# A nanobody against CutA

The starting design is a 112-residue nanobody modelled on CutA, the divalent-cation tolerance protein of Alcaligenes endophyticus.

Target: MADNEQKNSTYDFSLTINELDSNAVLLVMTTVPDMMLAKRIAHYIVEEGLAACANLGQVGLSMYMWQGELQGSEEVSLTFKTTVARVPELAERLRSLHPYELPELLCVPVLGGYASYIDWVRTSTAAS

Starting binder: EVQLVESGGGLVQAGGSLRLSCVASGISVSRPGLAWYRQPPGNERDWVATIGYDEIIYADSVKGRFTVSRDNAKNTLYLQMNSLEPEDTATYYCWDTNTNIWGQGTLVTVSS

Folding the sequences together gives this model.
């Protein structure tokens, strides 16, 4: 990046994170409390073209602090493959369907992959 | 303390209708996260419907026949069951997904 300060530092641990273009592929991650609900949500999201596909995990245990107490809940992980451009609509759709007061929604950029697969994700989520 | 109490179960003939109630205390039915499940005799609990933020999501087996509604003044969740079939025979439970609290259930028997 722009280290033009005329001064050598022994170590600079600054991170530079490039902005993603609207066509970049992302993983969008959430968790839901039930497998049948997860299947239904995934169905809506993929059928509506908001993601190219959904991966559903096995039922697992999530542990977290909530309102001062340690909680444990069985949950199903949902991972959607989509593009930056679709994230606002995908996020709103997930929020509208999600049963939690504060649902998880995290976005993870995809560094790269097989070109044909990346293209498939882009074309599957293109606005019509 | 969160409590959920179901009622309204009973014996009904096939093709009939029944409305179940789930009275909540300690949480509001106006927020998302309440769900209906059922447990047929000798089987595992099956999902029936879940209340999301803006939508109610139904299992395929009940879609078009069952309707969830709420009465905020009574803090009560309802399940209206129409066109009942013998396969709908089960103990019906409400569940709060946010606190993981279940009600005690109410039995629905659909005779042929």
């Amino acid at each position: 990046m722009a280290d033009n300060e005329q001064k050598n530092s022994t170590y600079d641990f600054s991170l530079t994170i490039n902005e993603l273009d609207s066509n970049a592929v992302l993983l969008v991650m959430t968790t839901v409390p039930d497998m049948m609900l997860a299947k239904r949500i995934a169905h809506y999201i993929v059928e509506e073209g908001l993601a190219a596909c959904a991966n559903l995990g096995q039922v697992g245990l999530s542990m977290y602090m909530w309102q001062g107490e340690l909680q444990g809940s069985e949950e199903v992980s949902l991972t959607f493959k989509t593009t930056v451009a679709r994230v606002p609509e995908l996020a709103e759709r997930l929020r509208s369907l999600h049963p939690y007061e504060l649902p998880e929604l995290l976005c993870v950029p995809v560094l790269g992959g097989y070109a044909s697969y990346i293209d498939w994700v882009r074309t599957s989520t293109a606005a019509s | 303390e969160v409590q959920l109490v179901e009622s309204g179960g009973g014996l009904v003939q096939a093709g009939g209708s029944l409305r179940l109630s789930c009275v909540a205390s300690g949480i509001s039915v106006s927020r998302p996260g309440l769900a209906w499940y059922r447990q047929p005799p000798g089987n595992e609990r099956d999902w029936v419907a879940t209340i999301g933020y803006d939508e109610i999501i139904y299992a395929d087996s009940v879609k078009g026949r069952f309707t969830v509604s709420r009465d905020n003044a009574k803090n009560t969740l309802y399940l209206q069951m129409n066109s009942l079939e013998p396969e709908d025979t089960a103990t019906y439970y409400c569940w709060d997904t946010n606190t993981n609290i279940w009600g005690q259930g109410t039995l629905v028997t659909v005779s042929s």

The structures are computed, and every effect on binding is a prediction drawn from them. Numbering runs sequentially along each chain, not by an antibody scheme. Replacements are always in the binder, and the residues they contact are always the target's.

The binder's CDR2 lies along the end of the target helix carrying E92, R93, S96 and L97, while CDR1 and CDR3 meet the following loop around P99 and E101. The framework reaches another helix and its approach: binder Y37 hydrogen-bonds to target D34, W47 rests on M36, and D60 pairs with R40. Each variant is made from the best design so far, the incumbent, and compared with it.

1. W95Y changes a CDR3 tryptophan that rests on target P33. Introducing it is predicted to leave binding about the same. The smaller tyrosine makes no lasting contact, which suggests that this one contributes little. The starting design remains the incumbent.

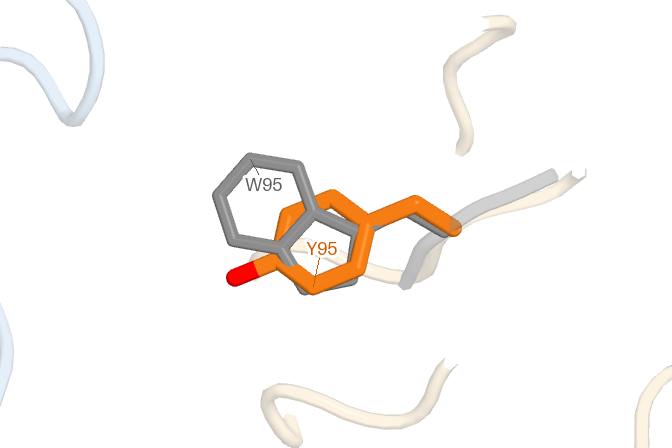
W95Y with the old binder laid onto the new pose, old side chain gray and new orange; target residues, blue in these close-ups, are too distant to appear. Only one of the repeated predictions is pictured each time, with dashes for its possible hydrogen bonds; only those that persist from model to model count as bonds in the text.

2. Y53R/T97A/N98Q alters CDR2 and CDR3. Binder Y53 lies against target R95, S96 and E101, T97 touches P33, and N98 hydrogen-bonds to the backbone of P99 and E101. The combination makes predicted binding stronger and becomes the incumbent. R53 keeps the backbone bonds to S96 and H98 and forms a salt bridge with E92, despite the nearby positive R95. A97 and Q98 both settle against target Y100. These gains apparently outweigh the loss of the salt bridges from binder R31 and D54, though no replacement can be credited alone.

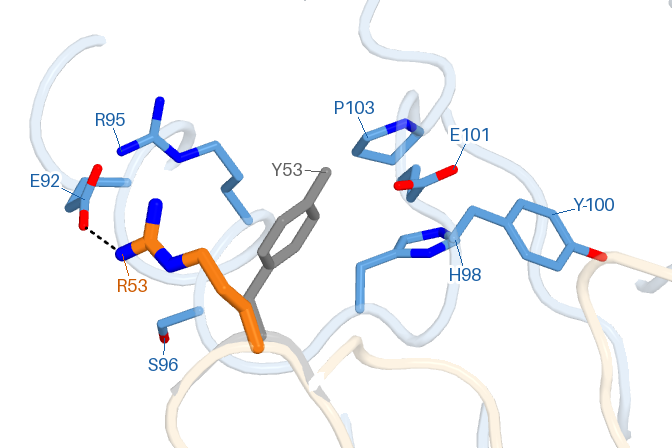
Y53R with target E92, R95, S96 and H98.

3. T50N/G52S/Y58P falls within CDR2, where T50 sits against target L37 and P99, G52 grazes S96 through P99, and Y58 brushes R40. With these engineered in, the target is expected to find the binder a far looser partner. No reliable pose emerges. A more polar residue beside L37, a side chain at 52 or a backbone-restricting proline could each be responsible.

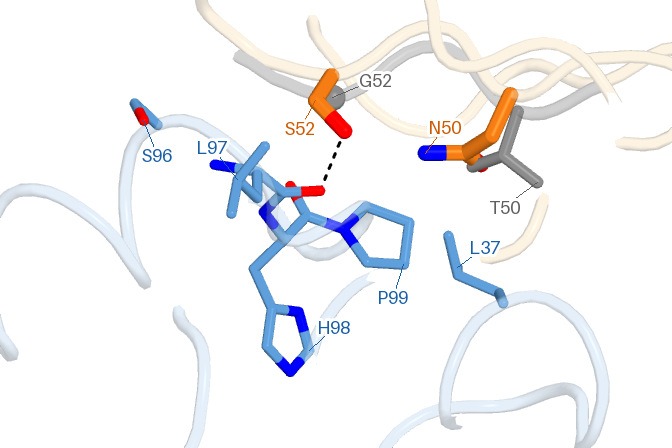
G52S and T50N with target L37 and S96 through P99.

4. G52M/D54Y/N100H replaces the same glycine, the aspartate lying against target S96, and a CDR3 asparagine that only skims G72. Predicted affinity is severely compromised, and the model cannot place the binder with confidence. The added bulk in CDR2 may crowd the end of the helix.

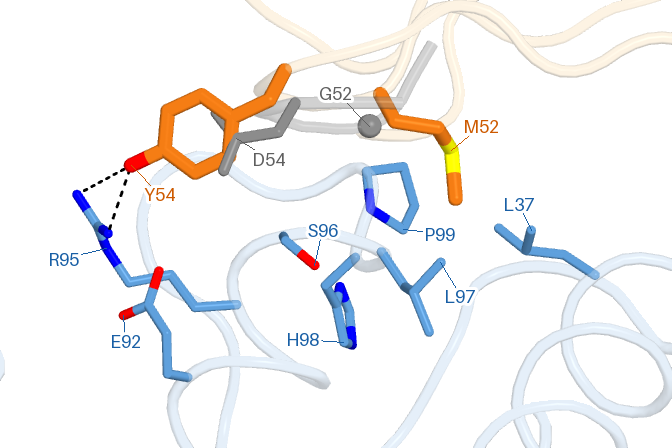
G52M and D54Y with target E92 and R95 through P99.

5. G52N changes only the glycine facing target S96 through P99. The predicted call is much reduced binding, with no dependable pose. Here the glycine is isolated: probably there is no room for a side chain, or the loop needs a backbone shape that glycine adopts most easily. Either could also account for variants 3 and 4.

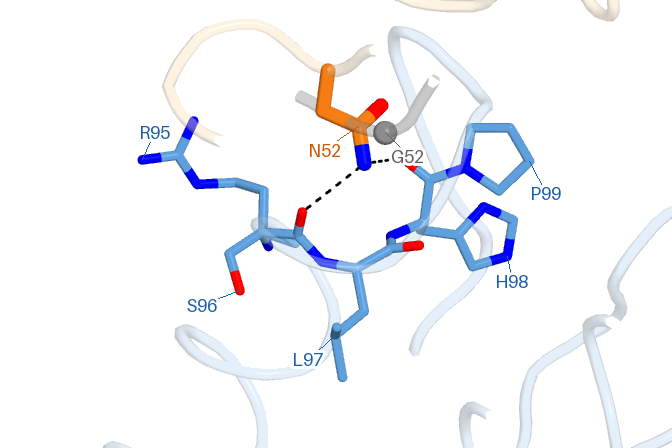
G52N with target R95 through P99.

6. G33S/R53D/E55K changes a glycine whose backbone bonds to target P99, and reverses the charges paired with target E92 and R93. Relative to the incumbent, it greatly weakens the modelled association. The pose is uncertain, but both salt bridges would turn into like-charge pairs, a plausible cause.

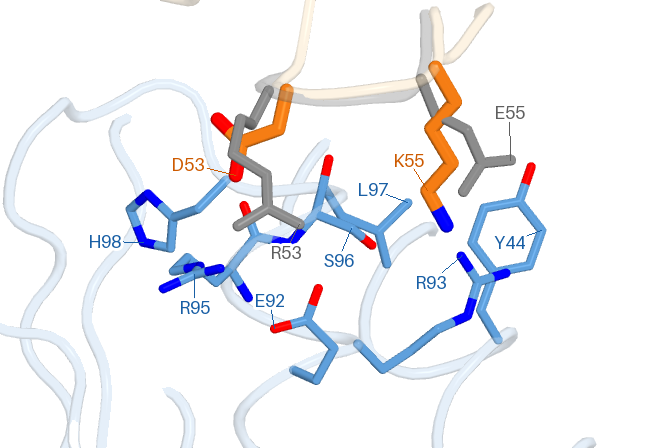
R53D and E55K, laid onto the earlier pose, with target E92, R93 and R95.

7. R31Y replaces the CDR1 arginine lying against target E101. Introducing it is predicted to lower binding. Tyrosine finds no steady partner, and binder R53 loses its backbone bond to H98. A flexible, positive side chain seems to suit this acidic neighbor better than a ring does.

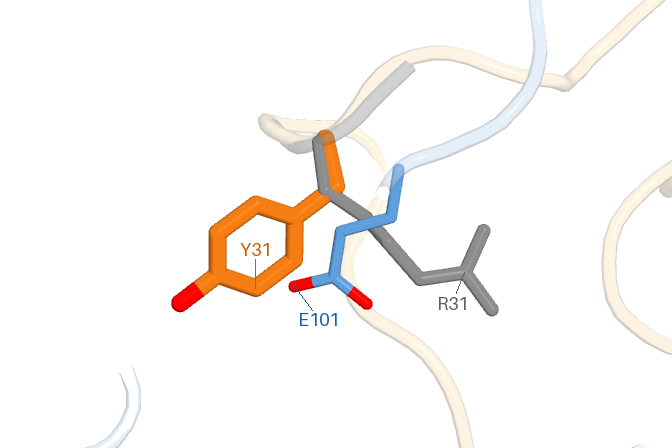
R31Y with target E101.

8. G52Q/R53W/Q98R changes the CDR2 glycine, the arginine paired with target E92, and the glutamine against Y100 and E101. It makes predicted binding far weaker, leaving no trustworthy pose. Losing the glycine may be enough, so little is learned about the other replacements.

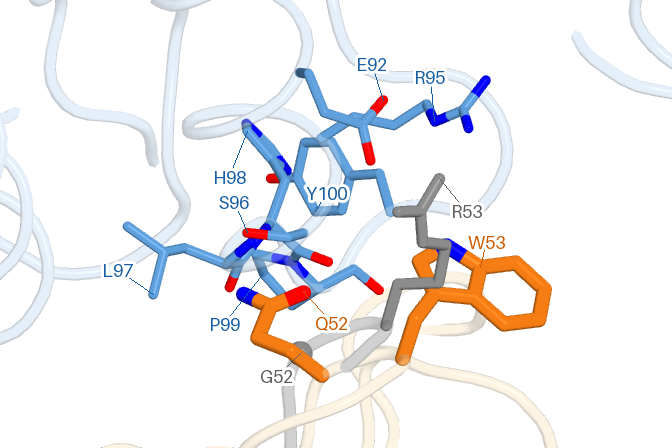
R53W and G52Q, laid onto the earlier pose, with target E92 and R95 through Y100.

9. N100R replaces the CDR3 asparagine that only skims target G72. The target is expected to find this binder a far tighter partner, and it becomes the incumbent. The arginine lies along S73 and hydrogen-bonds to the backbone of E74 and to target Y100. Its length and hydrogen-bond donors probably let it tie the strand and the loop together where asparagine falls short. In this model, binder R53 bonds to the backbone of target Y100 and E101 and no longer pairs with E92.

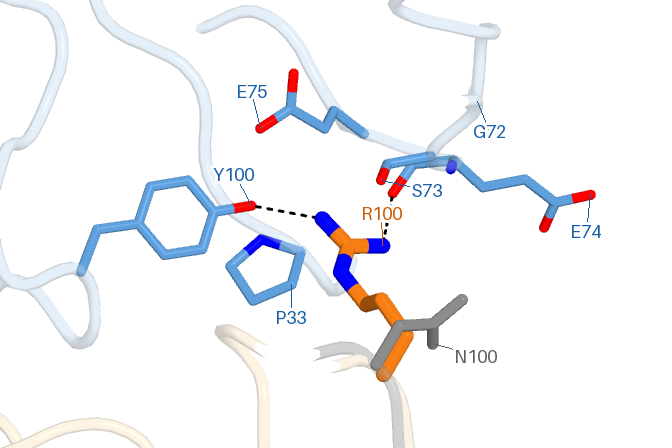
N100R with target S73, E74, E75 and Y100.

10. R53Y/A97I/R100D restores the tyrosine beside target R95 and S96, enlarges the alanine against Y100, and reverses the charge beside S73 and E74. Predicted affinity is badly compromised, with no settled pose. Aspartate cannot donate the arginine's hydrogen bonds and would face an acidic strand, although the other replacements may contribute.

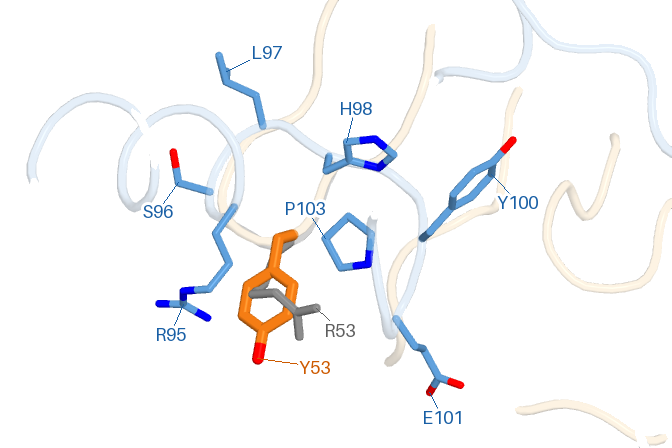
R53Y, laid onto the earlier pose, with target R95, S96, H98, Y100 and E101.

11. P32V/L34M/R100K changes a proline against target P99 and E101, a leucine with no regular target contact, and the arginine reaching E74. The predicted call is a large loss of binding. Valine keeps the proline's partners and methionine finds none, while lysine retains S73 and Y100 but misses the E74 backbone. Binder R31, G33 and Y37 also lose interactions, so a shifted CDR1 may matter as much as the lysine.

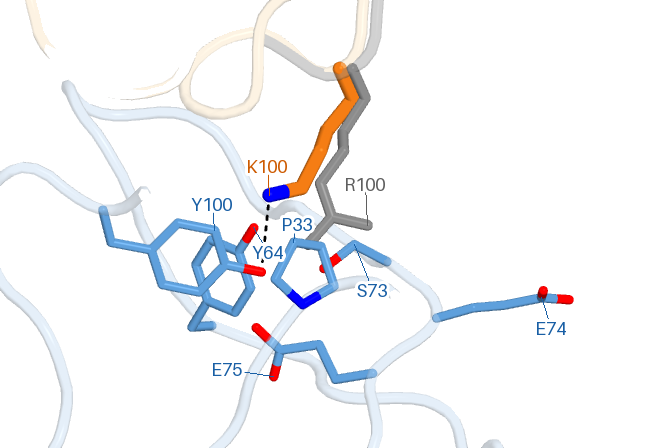
R100K with target S73, E74, E75 and Y100.

12. R31K/T50A/D54L alters the residues against target E101, against L37 and P99, and against S96, respectively. Relative to the incumbent, the modelled association is much weaker. With no credible pose, the cause is unresolved, though alanine would cover less of the nonpolar patch beneath binder position 50.

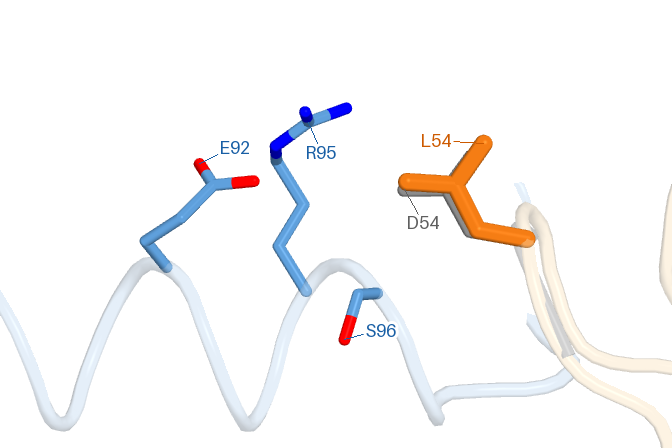
D54L, laid onto the earlier pose, with target E92, R95 and S96.

13. G33A/L34M/Q98E changes the glycine bonded to target P99, its noncontacting neighbor, and the glutamine against Y100 and E101. Introducing it is predicted to lower binding sharply, and the binder's placement becomes uncertain. Glutamate could repel target E101, and a methyl group at binder position 33 could hinder the close backbone approach.

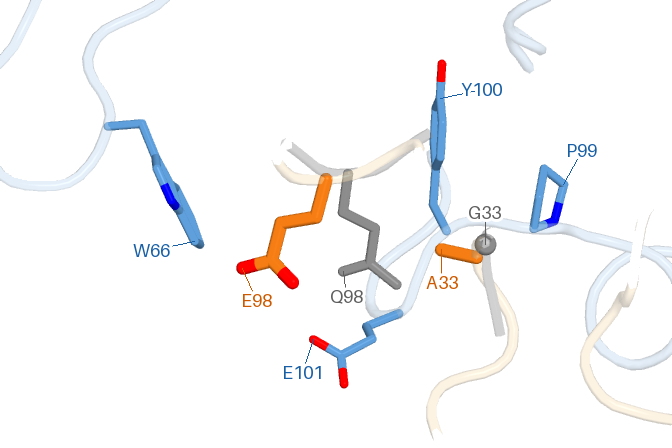
Q98E and G33A, laid onto the earlier pose, with target P99, Y100 and E101.

14. P32G/R53I/Y58F replaces the proline against target P99 and E101, the arginine bonded to that loop's backbone, and the tyrosine brushing R40. It makes predicted binding much weaker, with no convincing pose. Glycine may loosen CDR1, and isoleucine has no side-chain donors to offer the loop.

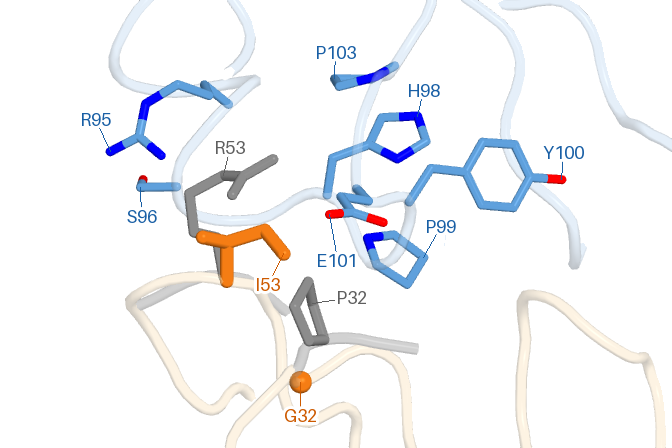
R53I and P32G with target R95, S96 and H98 through E101.

15. P32V/Q98E/R100K changes the proline and glutamine flanking target E101, along with the arginine reaching E74. The target is expected to find this a much looser partner. Valine still meets the loop, but glutamate only grazes E101, and lysine makes just glancing contact with S73 and Y100. CDR3 appears to lose its hold, perhaps through both charge repulsion and lost hydrogen bonds.

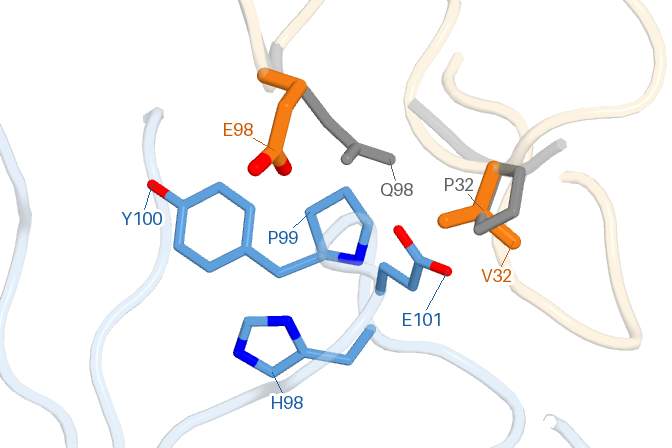
P32V and Q98E, with the old binder laid onto the new pose, beside target H98 through E101.

16. P32L/T50Y/D54N alters the proline against target P99 and E101, the threonine over L37 and P99, and the aspartate on S96. Predicted affinity is heavily compromised. Tyrosine adds a hydrogen bond to the L97 backbone, but leucine loses P99 and asparagine scarcely reaches S96. The backbone bonds from binder G33 to P99 and from R53 to H98 disappear, suggesting that the larger side chains disturb the fit.

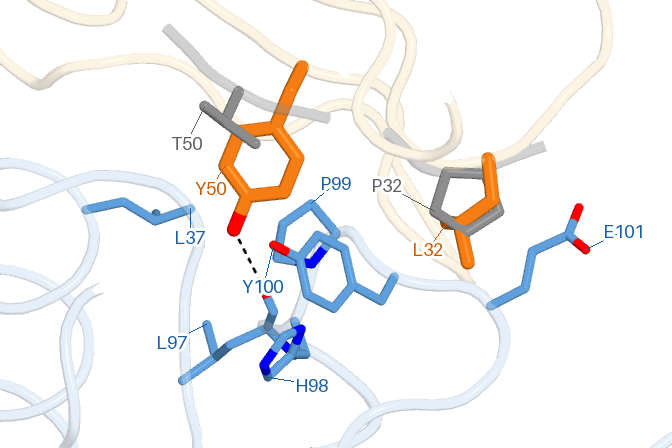
T50Y and P32L with target L37 and L97 through E101.

17. D54A trims the aspartate that lies against target S96, bonds to its backbone, and sits near the like-charged E92. The predicted call is reduced binding. Alanine keeps the S96 interactions and removes the apparent repulsion, so the contacts do not explain the loss. Aspartate may help shape the CDR2 turn or offset the charge of target R95.

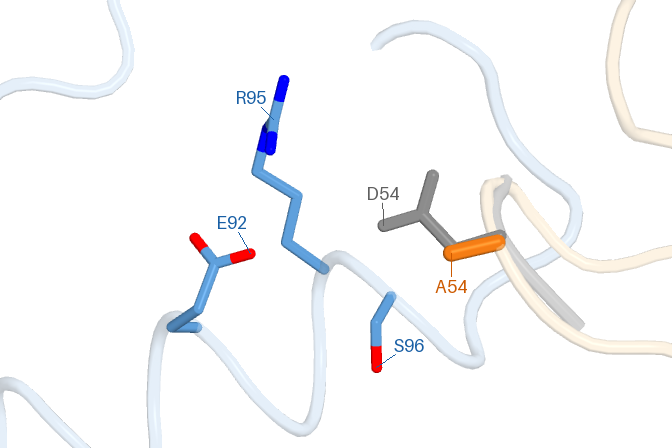
D54A with target E92, R95 and S96.

18. P32M/G52H/A97K enlarges the proline against target P99 and E101, the glycine facing S96 through P99, and the alanine against Y100. Relative to the incumbent, it greatly weakens the modelled association and yields no reliable pose. This fits every other replacement of G52, though crowding at the other positions is also possible.

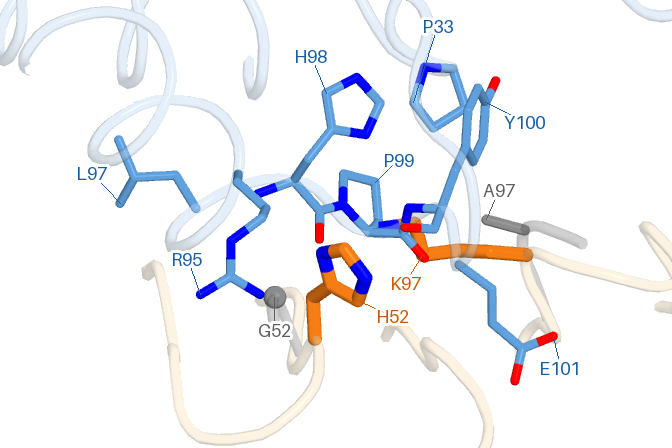
A97K and G52H, laid onto the earlier pose, with target P33 and L97 through E101.

19. R53T/I57Y/Y58D changes the arginine bonded to the backbone of target Y100 and E101, the isoleucine against L37, R40 and L97, and the tyrosine brushing R40. Introducing it is predicted to lower binding greatly. Threonine bonds to the R95 and H98 backbone, the new tyrosine reaches Y44 and the L97 backbone, and aspartate still only brushes R40. However, the arginine's bonds to Y100 and E101 are gone, and binder R31 and G33 lose their hold on the same loop, which may outweigh the additions.

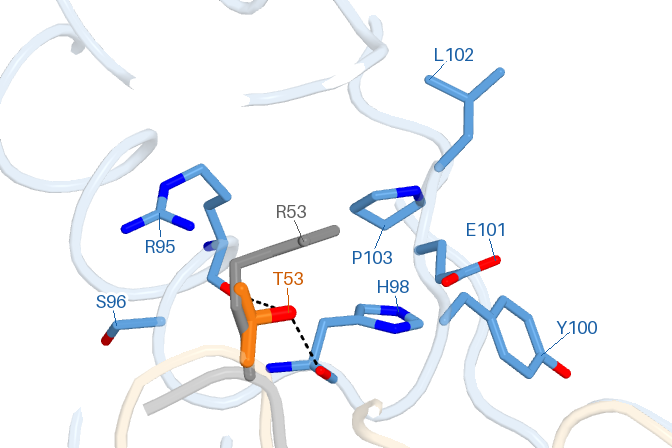
R53T with target R95, S96, H98, Y100 and E101.

The best design overall is variant 9, carrying Y53R/T97A/N98Q/N100R. It is predicted to bind far better than the start, with a confidently modelled interface.

Final binder: EVQLVESGGGLVQAGGSLRLSCVASGISVSRPGLAWYRQPPGNERDWVATIGRDEIIYADSVKGRFTVSRDNAKNTLYLQMNSLEPEDTATYYCWDAQTRIWGQGTLVTVSS

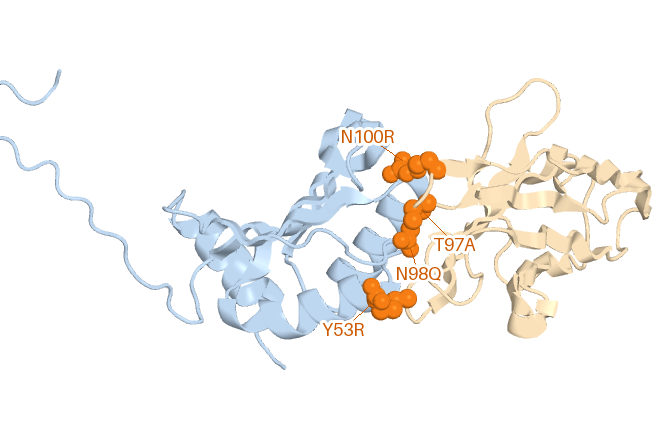
The final complex, with the target pale blue, the binder pale orange, and side chains that differ from the start as orange spheres.

The predictions favor a binder that follows the target's backbone closely from S96 to E101 and reaches across to S73 and E74. Arginine at binder position 100 supplies that reach and is the only replacement shown to help on its own. Charge alone may not suffice there, since lysine misses the E74 backbone. R53, A97 and Q98 are favored as a set, offering hydrogen-bond donors to the loop and small or neutral side chains against target Y100.

The models also favor keeping binder G52, R31 and D54, each of which costs predicted binding when replaced alone. Support for P32 and G33 against target P99, and for the modestly sized T50 and I57 over L37, comes only from combined replacements. Binder E55 and D60 supply acidic partners for target R93 and R40, while W95 tolerates tyrosine.

The changes to avoid are a side chain at binder position 52 and, less certainly, acids at 53, 98 or 100, or extra bulk that gains a local contact while disturbing the backbone bonds to target H98 and P99.